The target is hydroxymyristoyl-ACP dehydratase from Enterobacterales.

Target sequence: MLPVELNAQQQGATLTLRLHAAADLFWFRGHFPTLPILPGVAQLDWALHYGLSRLAIGKHFSSIENIKFQQPVPPDAELELQLNWQEEKSLLMFSFSLIRGDSAEMASSGKIRLC

Starting minibinder, the first template: MKTYYWFGTMKGLIFPLTEKEFERAKKRLSKKYKVYKLDDGDNITEYAFFNSEGRPVHFLFKTIQ

Folding the sequences together gives this model.
Amino acid sequence: MLPVELNAQQQGATLTLRLHAAADLFWFRGHFPTLPILPGVAQLDWALHYGLSRLAIGKHFSSIENIKFQQPVPPDAELELQLNWQEEKSLLMFSFSLIRGDSAEMASSGKIRLC
Amino acid sequence: MKTYYWFGTMKGLIFPLTEKEFERAKKRLSKKYKVYKLDDGDNITEYAFFNSEGRPVHFLFKTIQ
């Protein structure tokens, strides 16, 4: 249920991933057959997966502090996921941006508290 | 415009619901799980239900088409 990881670069507590939201993902099947979009729960699941496995090792989900969705993510989208682990605040920051040629447009962002 | 209601799991099951079934499920799941409401577009509202281990396990969706 994960996207295809195209690239990953980590600099300290910041992880930047390039992802492909393959159209055959479960998240696009039978879900809104006239409006196939990536649900927000999938975006949270992906942010938690990469954040807990690569940045905040040994931490666990506590709560969602804030989340905003600016635009829908279509099937086969290329995404940039940026994660930043702020250990002193116990906050995992995330943003997804849609990549279209030379441009990147914010799709969602949020703050997840870990413990 | 028409409103649709759905139930889903992290195992890949999605069912349509009536409005009454949706409201009943929302009430029952909210008593058992920590719930987060996500308004991820003009036409979609999601409810994500997290278990005690901090993982999403069930979802409810309301869509307008």

All structures and outcomes here are computed predictions, and none has been checked by experiment.

Round 1. Binder I14, on strand 2, rests against target F26 and H31, while binder A48, on strand 4, grazes target V41. What do I14→Y and A48→W do together?

Result: Predicted affinity is lower, and the template stays. The variant has no reliable placement on the target. The larger rings may crowd the interface, but neither replacement can be blamed alone.

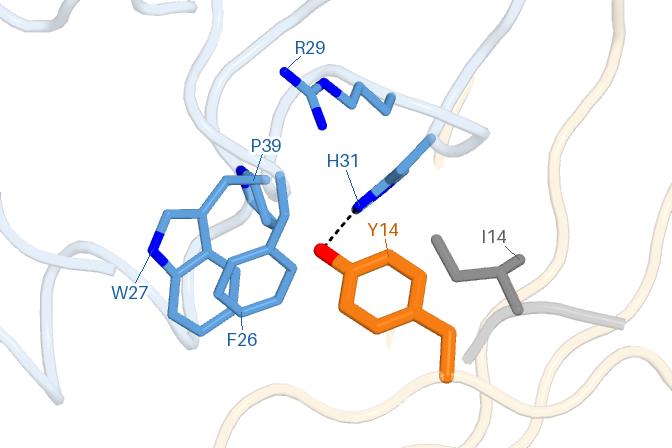
I14→Y near target F26 and H31, with the old side chain gray, the new one orange and target residues blue. The close-ups each come from a single predicted structure, whose polar contacts are dashed; only those that persist from model to model count as bonds in the text.

Round 2. On strand 3, binder L38 lies against target G40, V41, I67 and F69. How does L38→K fare?

Result: This is a predicted loss, and the binding geometry becomes uncertain. Lysine's charge probably suits this nonpolar patch poorly.

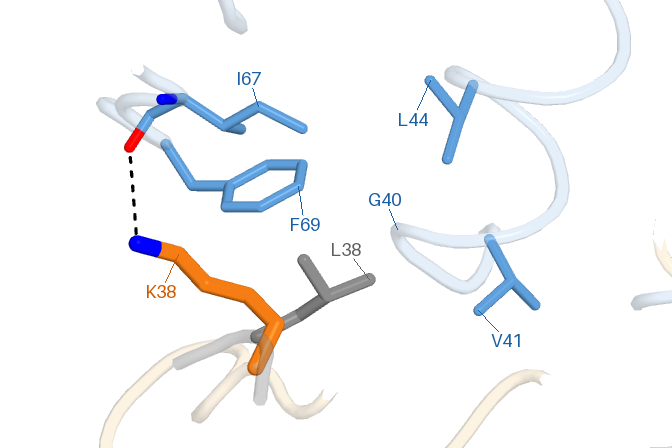
L38→K among target V41, I67 and F69.

Round 3. What about L38→H, at the same binder position facing target V41, I67 and F69?

Result: Histidine also underperforms in silico, again without a dependable pose, so L38 stays. Both replacements suggest that this patch disfavors polar side chains.

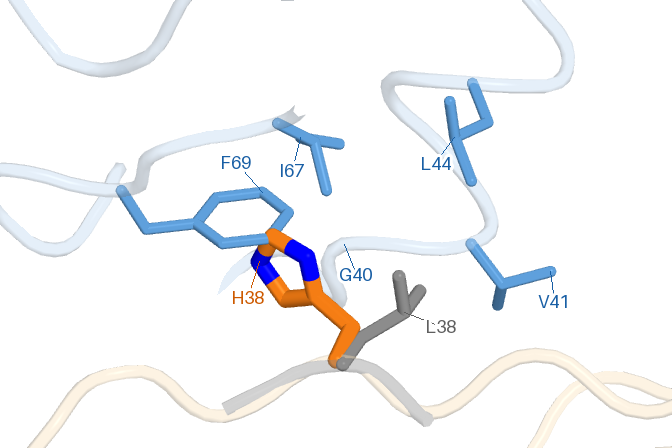
L38→H laid onto the template's pose, near target V41, I67 and F69.

Round 4. Binder D40, on strand 3, hydrogen-bonds to the backbone of target G40 and touches target F69. What follows from D40→L?

Result: The predicted gain is large, and this variant becomes the template. Leucine gives up the hydrogen bond and sits against target F32 and F69. It probably suits these aromatic neighbors better than a carboxylate, which is costly to remove from water. Elsewhere, binder Y36 gains a hydrogen bond to the backbone of target I64.

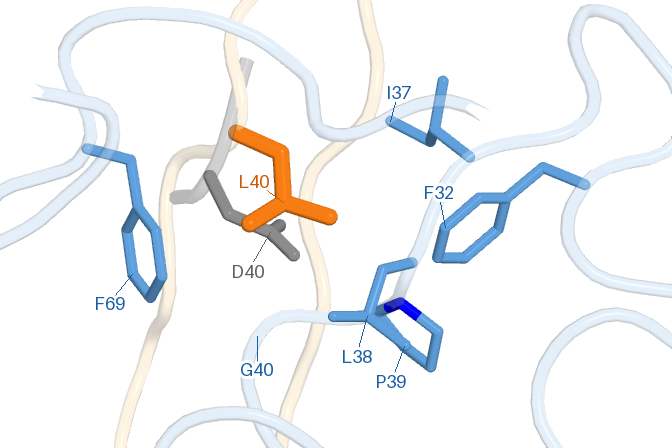
D40→L beside target F32, G40 and F69.

Round 5. Binder E46, on strand 4, hydrogen-bonds to the backbone of target G40 and V41. What is the effect of E46→L?

Result: It is predicted to weaken binding greatly, and no trustworthy pose emerges. Leucine's side chain cannot accept hydrogen bonds from backbone NH groups, so an anchor is probably lost.

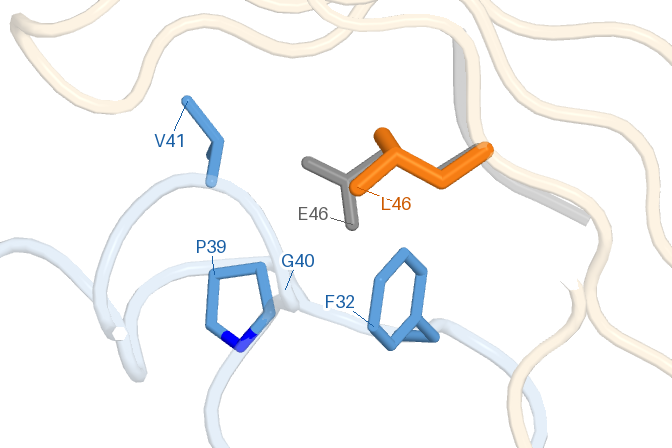
E46→L laid onto the template's pose, by target G40 and V41.

Round 6. How does E46→Q do, placing an amide where the binder's carboxylate meets that same target backbone?

Result: Predicted affinity is again far lower, with no reliable placement, and E46 stays. Glutamine has nearly glutamate's shape, which suggests that the site needs the charged group, a stronger hydrogen-bond acceptor.

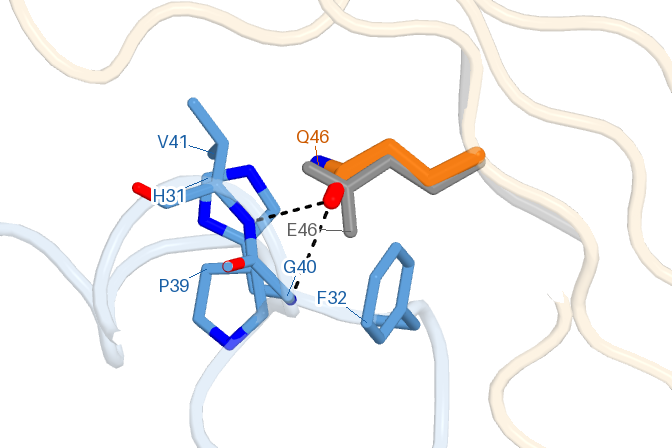
E46→Q near target P39, G40 and V41.

Round 7. Binder T63, on strand 5, only brushes target T34. What does T63→H change?

Result: The replacement is predicted to be harmless, but brings no clear gain and is not kept. Histidine reaches target F32 while binder L40 loses its contact there, so the changes may cancel.

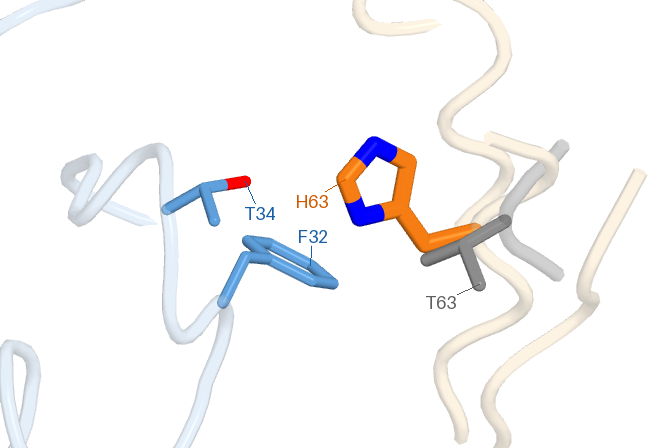
T63→H beside target F32 and T34.

Round 8. Binder Y36, on strand 3, leans on target F61 and I64 and hydrogen-bonds to the latter's backbone. What happens with Y36→V?

Result: The variant outperforms the template in silico and takes its place. Valine still touches target I64, without the hydrogen bond. Further along the strand, binder L38 picks up target V41, and binder L40 picks up target I37 and P39. A compact, strand-favoring residue may let this stretch settle closer.

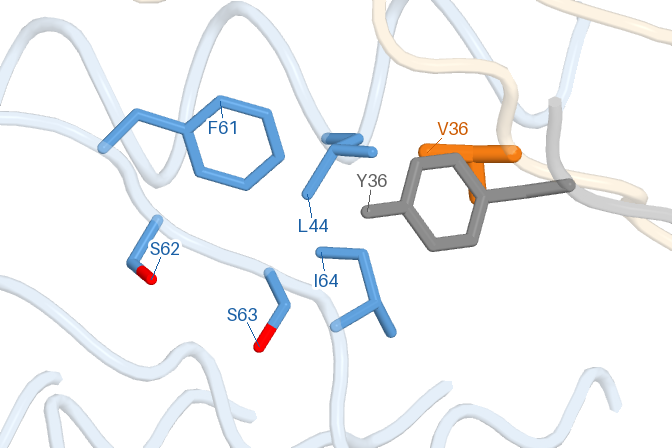
Y36→V next to target F61 and I64.

Round 9. The binder's own F61, on strand 5, meets target H31, F32 and P33. How does F61→N compare?

Result: It is predicted to be harmful, so phenylalanine stays. Asparagine retains only the contact with target F32, and is probably too small and polar to cover this loop.

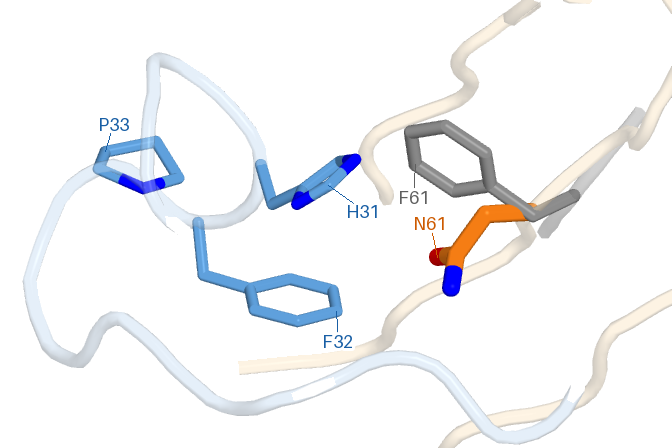
Binder F61→N against target H31, F32 and P33.

Round 10. Binder L40 now nestles among target F32, I37, P39 and F69. What comes of exchanging it for its isomer, L40→I?

Result: A large predicted loss leaves the template unchanged. Of those neighbors, isoleucine keeps only F69, and the binder shifts. Nonpolar character alone seems insufficient: branching next to the backbone probably fits less well than leucine's more distant fork.

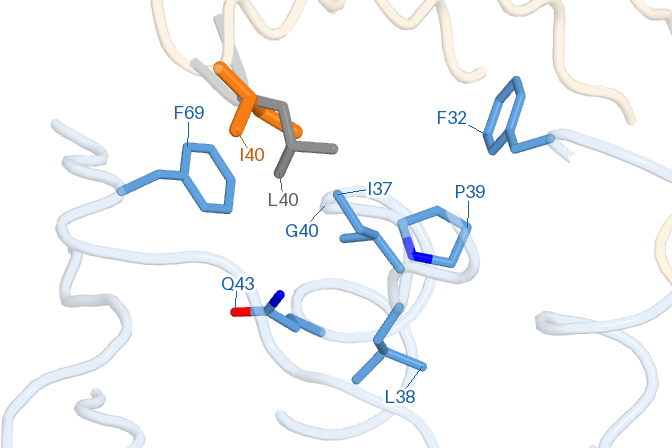
L40→I among target F32, I37, P39 and F69.

Round 11. Binder T45, on strand 4, makes no lasting contact with the target. What does T45→V do?

Result: Predicted affinity is about the same, and T45 stays. Valine does not engage the target either, which likely explains why trading a hydroxyl for a methyl matters little.

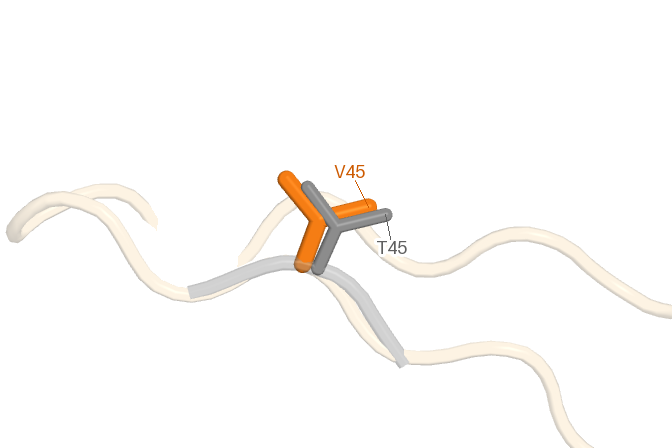
T45→V, with no target residue near enough to draw.

Round 12. Binder I44, on strand 4, touches target F32. How does I44→L turn out?

Result: The variant ties with the template in silico and is not adopted. Leucine meets target F32 and I37, and the binder shifts, with contacts made and broken elsewhere that may offset each other.

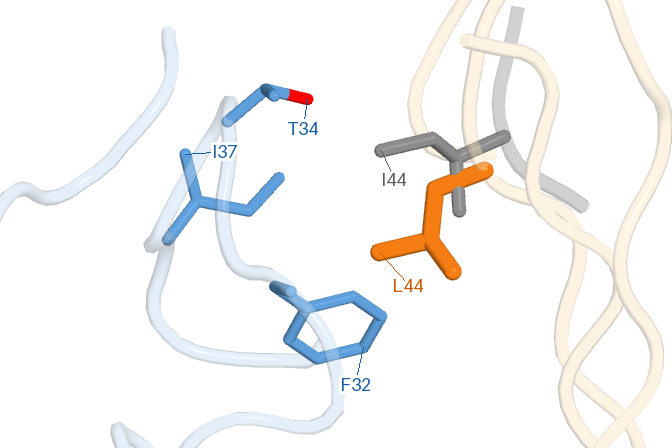
I44→L near target F32, T34 and I37.

Round 13. Binder G12, on strand 2, skims target F26, R29, G30 and H31, while binder P56, in a loop, contacts target V41 and D45. What do G12→E and P56→I do together?

Result: The pair is predicted to strengthen binding, and both enter the template. Glutamate forms a salt bridge with target R29 and lies along target M1 and F26. Isoleucine keeps proline's partners and adds target L44. The pose also moves, and binder W6 gains a hydrogen bond to the backbone of target H31. Charge pairing and added nonpolar contact could each contribute, but their shares cannot be separated.

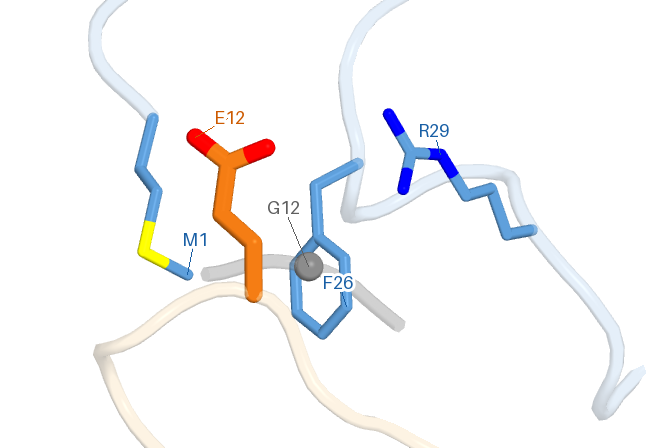
G12→E by target M1, F26 and R29, with the old binder laid onto the new pose.

Round 14. In this template, binder I44 touches both F32 and I37 of the target. What is the effect of I44→A?

Result: There is little predicted change, and I44 stays. Alanine still reaches target F32 but not I37. Together with round 12, this suggests that bulk here contributes little.

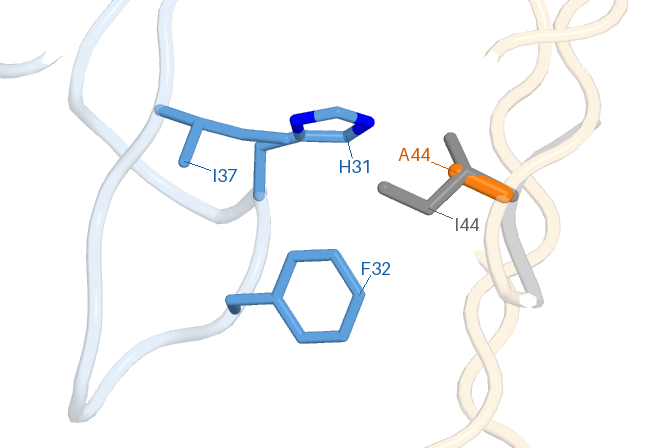
I44→A near target H31, F32 and I37.

Round 15. Binder I56 sits against target V41, L44 and D45, and binder F59, on strand 5, against target F26, W27 and V41. How do I56→K and F59→L fare together?

Result: Predicted affinity is far lower, so neither is kept, and the pose is too uncertain to read contacts from. Lysine may bring charge too close to nonpolar residues despite nearby target D45, and leucine may cover the aromatic patch less well. Either or both could be responsible.

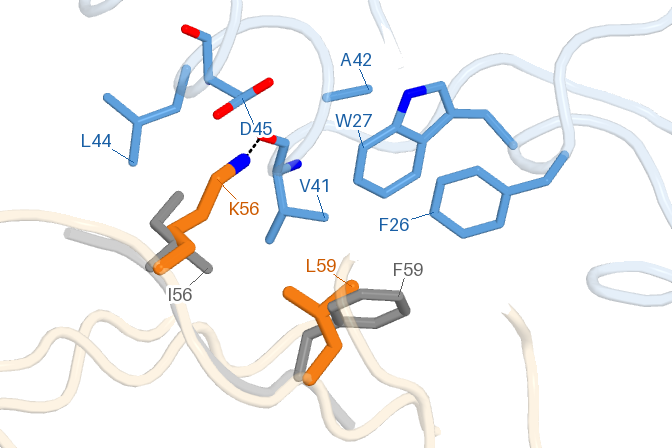
I56→K and F59→L near target F26, W27, V41, L44 and D45.

Round 16. Binder W6, on strand 1, lies on target G30 and H31 and hydrogen-bonds to the latter's backbone, while binder L40 meets target P39, G40 and F69. What follows from W6→E with L40→Q?

Result: The pair underperforms in silico, and the template stands. Glutamate touches target G30 and hydrogen-bonds to H31, while glutamine touches target F69 and hydrogen-bonds to the backbone of target L38. These bonds probably fail to repay the lost nonpolar surface, though neither replacement is tested alone.

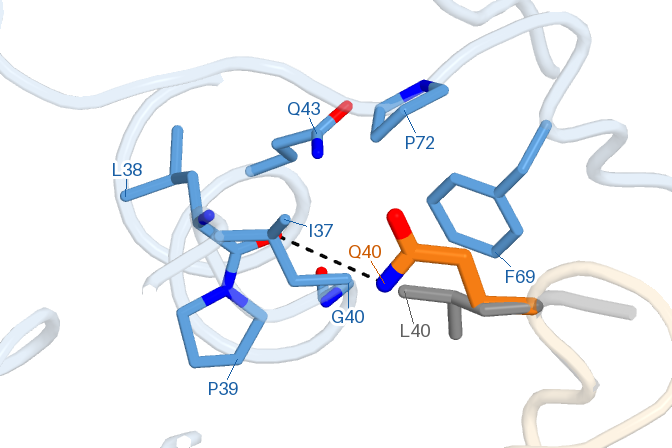
L40→Q beside target L38, P39, G40 and F69.

The best design overall is the template from round 13, which carries D40→L, Y36→V, G12→E and P56→I. It far outperforms the start in silico, and its interface is predicted with confidence.

Final sequence: MKTYYWFGTMKELIFPLTEKEFERAKKRLSKKYKVVKLDLGDNITEYAFFNSEGRIVHFLFKTIQ

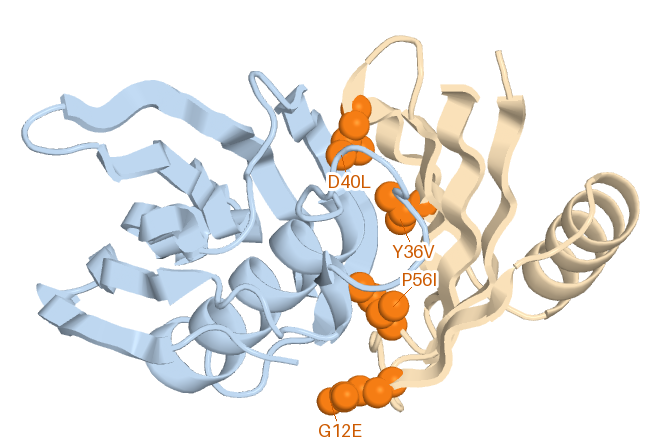
The whole final complex, with the target pale blue, the binder pale orange and side chains that differ from the start as orange spheres.

Against this target, the predictions favor a largely nonpolar sheet with a charged anchor, binder E46, bonded to the backbone of target G40 and V41. Strand 3 does best with a compact valine at 36 and leucines at 38 and 40, covering target I64, I67 and F69. Binder position 61 prefers phenylalanine to asparagine against the loop around target H31. Glutamate at binder position 12, facing target R29, and isoleucine at 56, facing target L44, are favored as a pair. Binder positions 44, 45 and 63 tolerate the replacements tried.

The predictions argue against removing the binder's carboxylate at 46, placing polar residues at 38, or using aspartate or isoleucine at 40. The evidence is less specific for larger rings at 14 and 48, lysine at 56 with leucine at 59, and glutamate at 6 with glutamine at 40, which are best avoided as combinations.